# Nanobody variants against a Solidesulfovibrio mobilization protein

The target is a mobilization protein from Solidesulfovibrio, possibly a single domain of it.

Target sequence: MTTPARIDRLKAKKEEIEKQLAELEAREKSKARKEDNRLKVLIGAGILADAKIRPELAGEVQKILDRAITAKRDRDFLQEKGWLPRQPTTGNREEK

Starting nanobody, numbered sequentially: EVQLVESGGGLVQAGGSLRLSCVASGITYPLKFMAWYRQPPGNERDWVATIWSGSTEYADSVKGRFTVSRDNAKNTLYLQMNSLEPEDTATYYCWDAAHQIWGQGTLVTVSS

Co-folded model of the target and the binder:
């Protein structure tokens, strides 16, 4: 086997190893994301089960949401679901 | 200003029925997260029922006897109370999550 042919074989092995590593890393990242999402759902479900029947807890959850949720689409959703009051048609003071 | 006003309370014999209303005023949209509470004489306010995004939940003591419903066109929350018992005697309040407000209450008295 010539030296150029040995180099080509090593390059092919390197490429295969890099591909397998990338696939494993992507799989681990997907697993971590799924676990994080499940944790958020479970925490949310637990808190909301009490908030539905305890007005003081519902009030604290609303304050957190009002402060933490800033994207318009997400705020519109919370307003639609009855967690946040809807803004007046004009003269909205929340923008200031 | 958003206000809640309950009505429909009164005196009823055990086994009877009443329908309570909670009218929301000062808004142009339906309230989607609302609840009924009750305060028996000399006791703390207890949870009765909740409506949230079309779902309903009830305290164990009223399941099968009480039904929550909503008329969005009238901005009115209802509590249908059937098979009333003396233990259901209380002032009934409605509550709205979005504004964190209570109504003034309506008295229900169930006599044996």
């Amino acid at each position: 086997m010539t030296t150029p042919a040995r180099i080509d074989r090593l390059k092919a092995k390197k490429e295969e190893i890099e591909k397998q590593l990338a696939e494993l890393e992507a799989r681990e990242k997907s697993k971590a994301r799924k676990e994080d999402n499940r944790l958020k759902v479970l925490i949310g479900a637990g808190i909301l089960a009490d908030a539905k029947i305890r007005p003081e807890l519902a009030g604290e959850v609303q304050k957190i949401l009002d402060r933490a949720i800033t994207a318009k689409r997400d705020r519109d959703f919370l307003q639609e679901k009855g967690w946040l009051p809807r803004q007046p048609t004009t003269g909205n003071r929340e923008e200031k | 200003e958003v206000q809640l006003v309950e009505s429909g309370g009164g005196l009823v014999q055990a086994g009877g029925s009443l329908r309570l209303s909670c009218v929301a005023s000062g808004i142009t949209y339906p309230l989607k997260f609302m609840a009924w509470y009750r305060q028996p004489p000399g006791n703390e306010r207890d949870w009765v029922a909740t409506i949230w995004s079309g779902s309903t939940e009830y305290a164990d003591s009223v399941k099968g006897r009480f039904t929550v419903s909503r008329d969005n066109a009238k901005n009115t929350l209802y509590l249908q109370m059937n098979s009333l018992e003396p233990e259901d005697t209380a002032t009934y309040y409605c509550w709205d999550a979005a504004h964190q407000i209570w109504g003034q209450g309506t008295l229900v008295t169930v006599s044996s």

All structures and binding effects here are computed, not measured.

## F33E+W52Y

The binder's Phe33 rests against target Lys52, Gly82 and Trp83, and its Trp52 against target Leu48, Lys52 and Trp83. F33E+W52Y is expected to weaken the complex greatly. No reliable pose emerges. A charge at 33 and a smaller ring at 52 may both disturb the nonpolar packing around target Trp83.

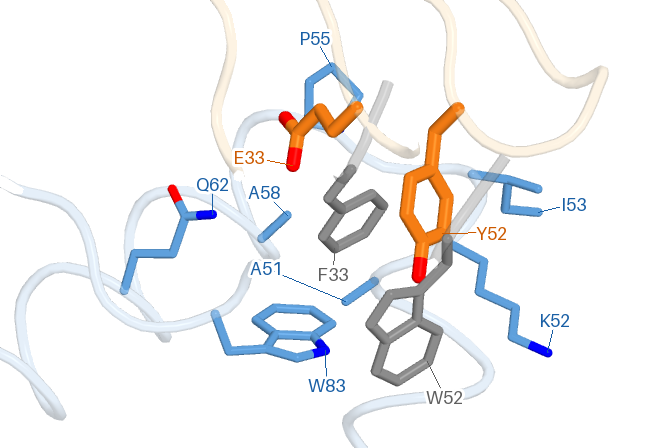
F33E+W52Y near target Lys52 and Trp83, with old side chains gray, new ones orange and target residues blue. Here and below, any dashes link polar atoms that lie close in one sampled model; the text follows the consensus of the predictions, so the two can differ.

## Y29L+F33L

Binder Tyr29 lies against target Arg86 and hydrogen-bonds to its backbone, while Phe33 touches target Lys52, Gly82 and Trp83. Predicted binding falls far below that of the current lead, still the starting design. The variant cannot be placed with confidence, and either lost ring could be responsible.

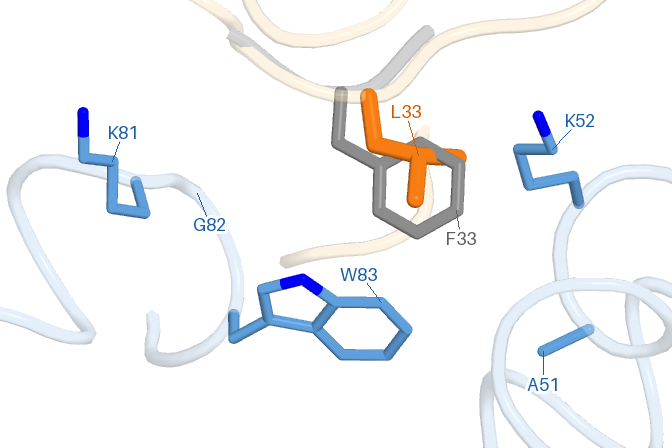
F33L near target Lys52, Gly82 and Trp83.

## Y29D+A98F

Tyr29, which contacts target Arg86, is replaced along with Ala98, whose backbone hydrogen-bonds to target Gln62 and Gly82. The computation gives weaker binding. The pose is uncertain, but a phenyl ring may crowd a place where the two chains approach closely.

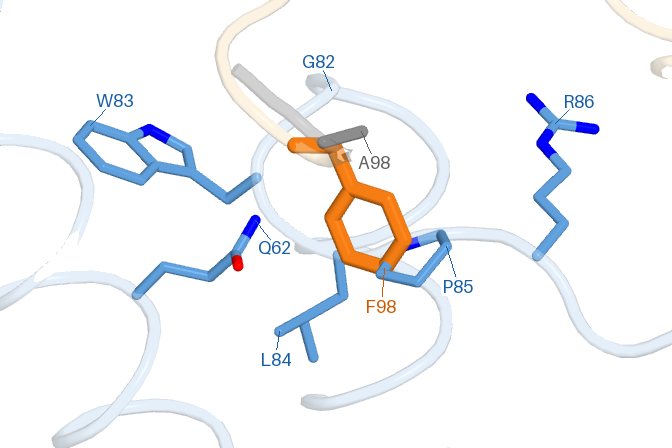
A98F laid onto the earlier design's pose, near target Gln62, Gly82 and Pro85.

## T50Y+A98S

Binder Thr50 touches target Lys52 and hydrogen-bonds to its backbone, and Ala98 bonds to target Gln62 and Gly82. Compared with the current lead, T50Y+A98S is predicted to reduce affinity sharply. No dependable pose results. Tyrosine may be too bulky for threonine's place, although the serine could also contribute.

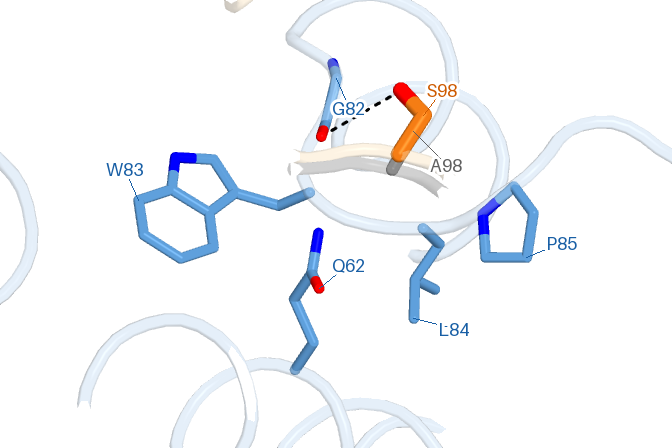
A98S near target Gln62 and Gly82.

## Y29E+W95V

Tyr29 meets target Arg86, and binder Trp95 covers target Pro55 and Ala58. This pair is expected to leave the complex much weaker. The model finds no convincing arrangement. Valine probably cannot fill the space of an indole, though the glutamate's effect is not separable.

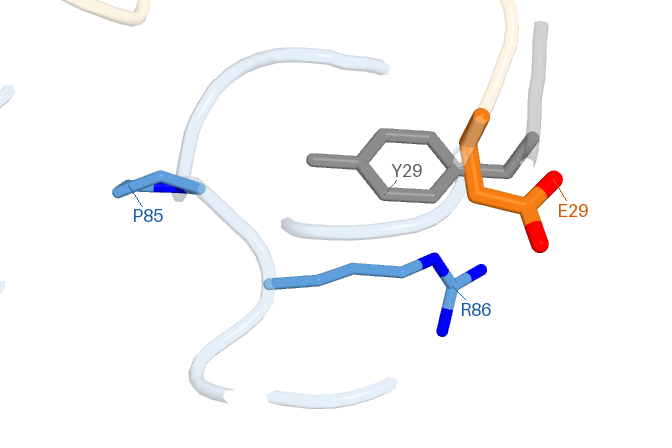
Y29E near target Pro85 and Arg86.

## Y29L+S53H

Tyr29 again gives up its place against target Arg86, this time alongside binder Ser53, which only grazes target Lys81. Predicted binding is about level with the current lead, which is retained.

Leu29 makes no lasting contact, while His53 settles against target Lys81. Either Tyr29 is dispensable or the histidine compensates for it. The result suggests, without proving, that F33L was the costlier half of Y29L+F33L.

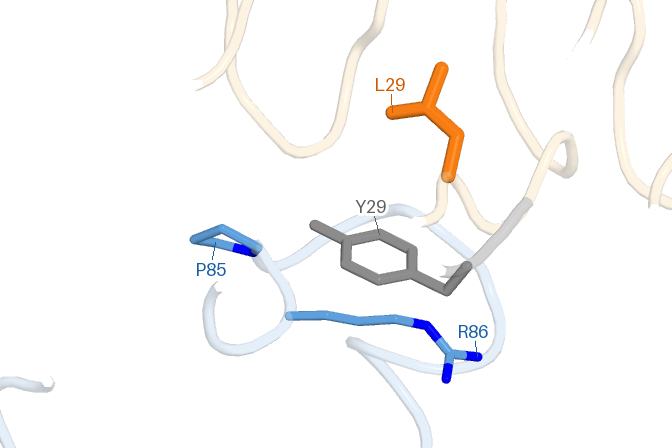
Y29L near target Pro85 and Arg86.

## Y29M+A98G

These replacements affect Tyr29, beside target Arg86, and Ala98, bonded to target Gln62 and Gly82. Computed binding is far weaker, with no trustworthy pose. Since leucine can be tolerated at 29, suspicion falls on glycine, which may loosen the binder's CDR3 loop.

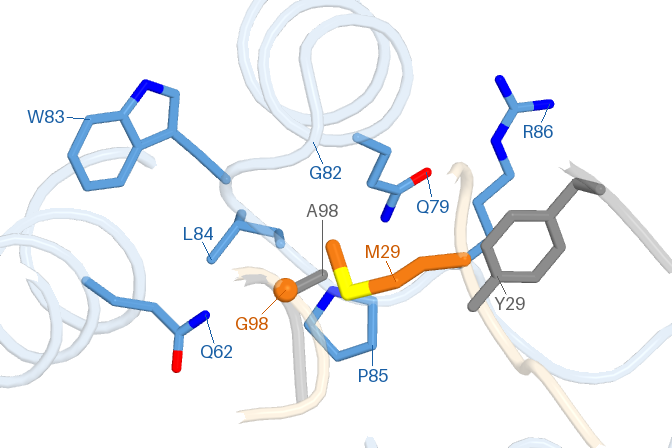
Y29M+A98G laid onto the earlier design's pose, near target Gln62, Gly82 and Arg86.

## A98N+Q100L

Ala98 bonds to target Gln62 and Gly82, and nearby Gln100 lies against target Gly59 and Gln62. Relative to the current lead, the variant is predicted to lose much of its affinity. Its pose is unresolved, so the contacts offer no explanation.

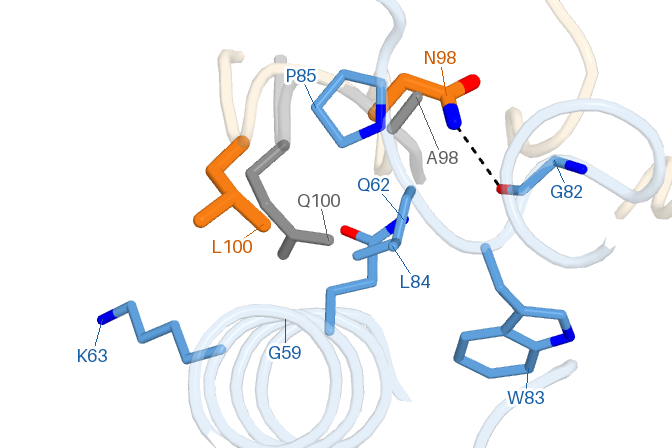
A98N+Q100L near target Gly59, Gln62 and Gly82.

## K32P+A97L

Binder Lys32 touches target Lys81, and Ala97 contributes a backbone hydrogen bond to target Gln62. K32P+A97L is expected to strengthen the complex, and it becomes the current lead.

Leu97 keeps the backbone bond and reaches target Ala58 and Trp83, plausibly filling a nonpolar gap. Pro32 contacts target Lys81 and Gly82 and removes a positive charge next to that lysine. Either replacement could supply the gain. Elsewhere, binder Trp52 gains a hydrogen bond to the target backbone and Tyr29 loses one.

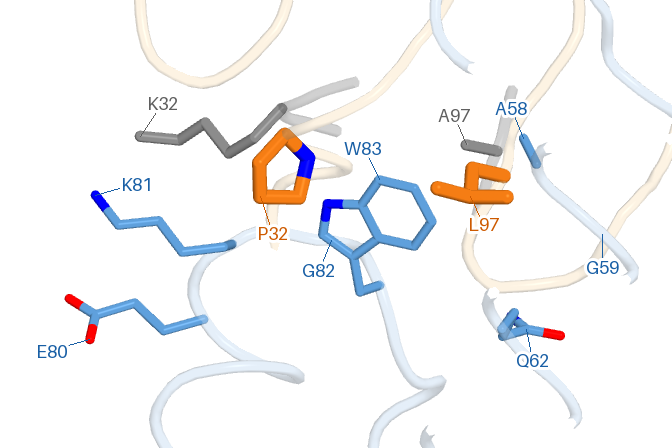
K32P+A97L near target Ala58, Lys81, Gly82 and Trp83.

## I27T+L97I

Binder Ile27 has no persistent target contact, whereas Leu97 sits against target Ala58 and Trp83 and bonds to Gln62. The prediction is a large loss of binding relative to the current lead. No firm pose is found. Isoleucine branches closer to the backbone and may fit poorly, but Thr27 could also disturb its own loop.

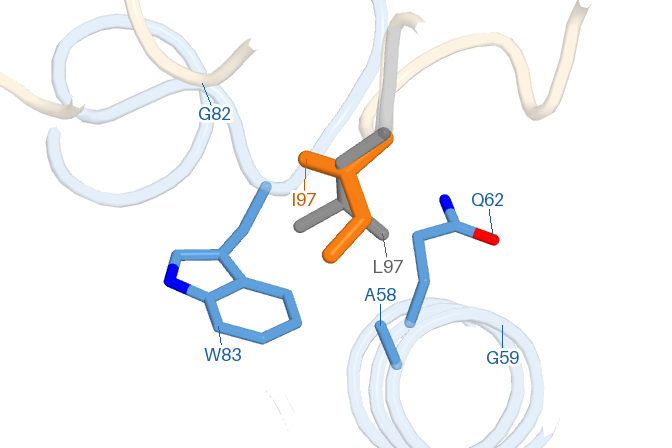
L97I near target Ala58, Gln62 and Trp83.

## T56I+H99Y

Binder Thr56 makes no steady contact, and His99 rests on target Pro85. The computation gives tighter binding, so both replacements join the current lead.

Tyr99 stays on target Pro85 and adds hydrogen bonds to the backbone of Arg86 and Gln87, while binder Trp52 loses some contacts. Ile56 still does not engage the target, so the longer reach of tyrosine is the likelier cause.

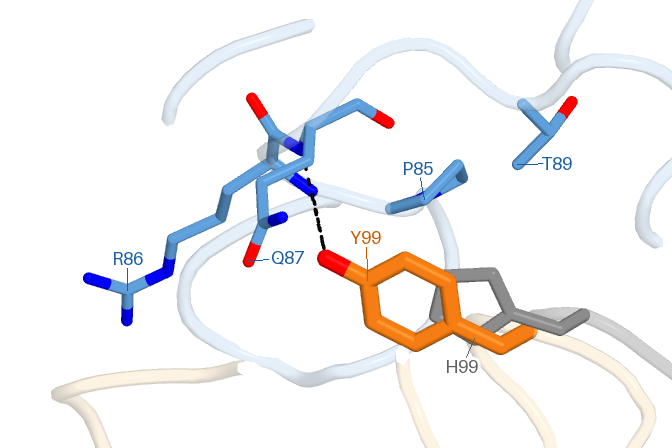
H99Y near target Pro85, Arg86 and Gln87.

## G26N+Y99N

Binder Gly26 brushes target Gln87, and Tyr99 holds the target loop from Pro85 to Gln87. Against the current lead, G26N+Y99N is predicted to reduce affinity. Asn26 makes no stable contact, and Asn99 scarcely reaches Pro85. Asparagine is polar but seems too short to preserve tyrosine's hydrogen bonds.

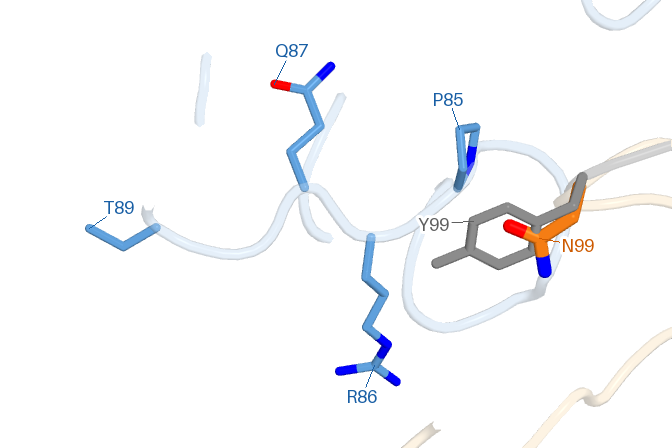
Y99N near target Pro85, Arg86 and Gln87.

## I27W+Y99H

Ile27 lies at the edge of target Gln87, while Tyr99 rests on target Pro85 and bonds to the next two residues. This variant is expected to weaken the complex. Trp27 gains contact with Gln87, but the restored His99 only touches Pro85. Ile56 is still present, which supports tyrosine as the source of the earlier gain, although Trp27 may carry its own cost.

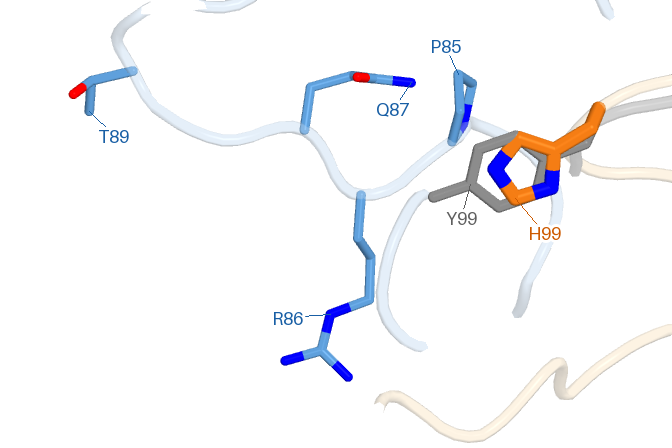
Y99H near target Pro85, Arg86 and Gln87.

## E57D+Q100Y

Binder Glu57 forms a salt bridge with target Lys52. Gln100 touches target Gly59 and Gln62, hydrogen-bonding to the latter. Predicted binding improves, and this variant becomes the current lead.

Asp57 preserves the salt bridge. Tyr100 leaves Gln62 and spreads across target Pro55, Gly59, Arg93 and Glu95, with hydrogen bonds to Glu95 and the Pro55 backbone. Binder Arg45 also engages target Pro55, Glu56 and Lys96. The gain probably comes from bridging the target's helix and tail, though neither replacement is tested alone.

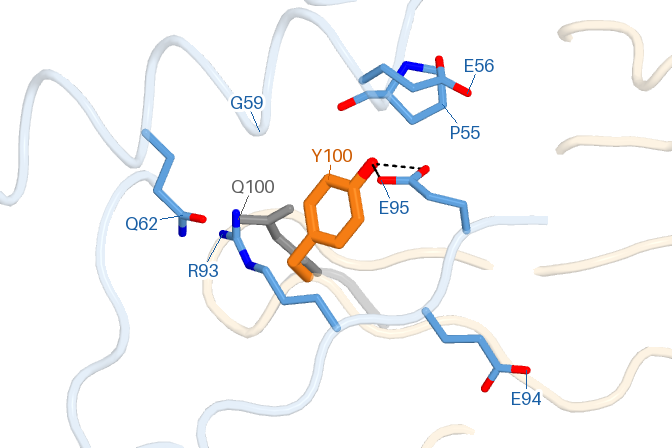
Q100Y near target Pro55, Gly59, Arg93 and Glu95.

## Y99W+Y100W

In the current lead, Tyr99 touches target Pro85, Gln87 and Thr89, and Tyr100 spans the target's helix and tail. Both form hydrogen bonds. Computed binding is weaker with two tryptophans.

Trp99 lies against target Pro85 and Pro88, and Trp100 against Pro55 and Gly59, but neither keeps those hydrogen bonds. Larger rings apparently do not make up for the missing hydroxyl groups.

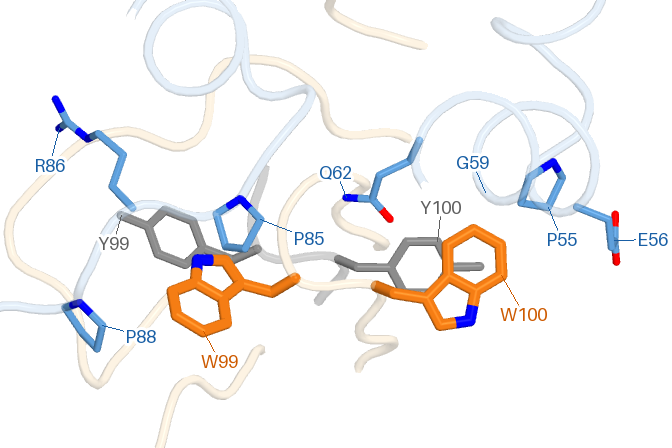
Y99W+Y100W near target Pro55, Gly59, Pro85 and Pro88.

## I27L+A98R

Ile27 skims target Gln87, while Ala98 nestles against target Gly82 and bonds to it and to Gln62. Compared with the current lead, I27L+A98R is predicted to lower affinity greatly.

Leu27 touches target Pro88. Arg98 gains a hydrogen bond to the target's Gln79 backbone, but loses the bond to Gly82 and brings its positive charge near target Arg86. Crowding and repulsion plausibly outweigh the added contacts.

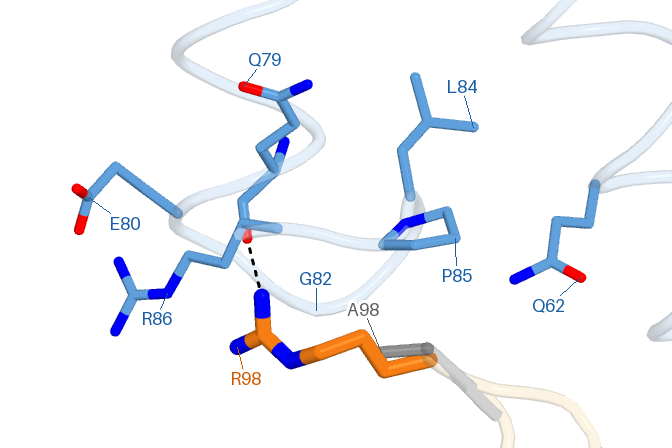
A98R near target Gln62, Gln79, Gly82 and Arg86.

## The resulting design

The best design carries K32P+T56I+E57D+A97L+H99Y+Q100Y. It is predicted to bind far better than the starting nanobody, with moderate confidence in the modelled interface.

Final sequence: EVQLVESGGGLVQAGGSLRLSCVASGITYPLPFMAWYRQPPGNERDWVATIWSGSIDYADSVKGRFTVSRDNAKNTLYLQMNSLEPEDTATYYCWDLAYYIWGQGTLVTVSS

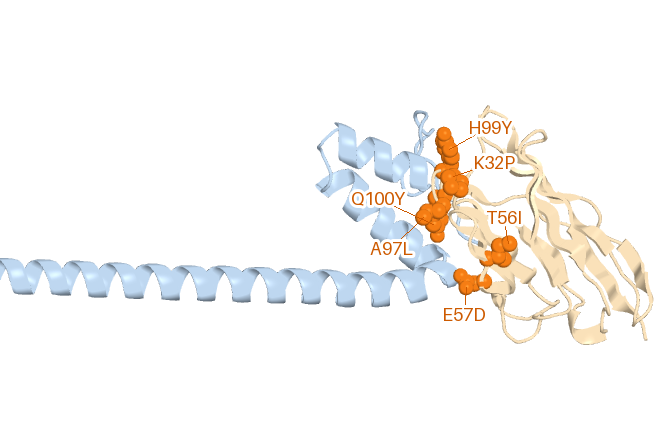
The final complex, with target pale blue, binder pale orange and side chains that differ from the start as orange spheres.

## What the predictions favor

The predictions favor a CDR3 that combines nonpolar packing with hydrogen bonds. Binder Trp95 and Leu97 cover target Pro55, Ala58 and Trp83. Position 98 appears to need alanine, with its backbone bonded to target Gln62 and Gly82. Tyrosines suit 99 and 100, reaching the target's Pro85 loop and its helix and tail, respectively.

Around target Lys52, the favored binder keeps aromatic Phe33 and Trp52, small polar Thr50 and an acidic residue at 57. Proline suits 32, beside target Lys81. Framework Tyr37, Arg45, Trp47 and Trp102 complete the surface, while Tyr29 appears less essential.

The predictions argue against replacing Ala98, especially with a positive charge near target Arg86. They also disfavor shrinking Phe33 or Trp95, enlarging Thr50, placing isoleucine at 97 and giving up the tyrosine hydroxyls at 99 and 100. Every variant pairs two replacements, so these preferences remain inferences.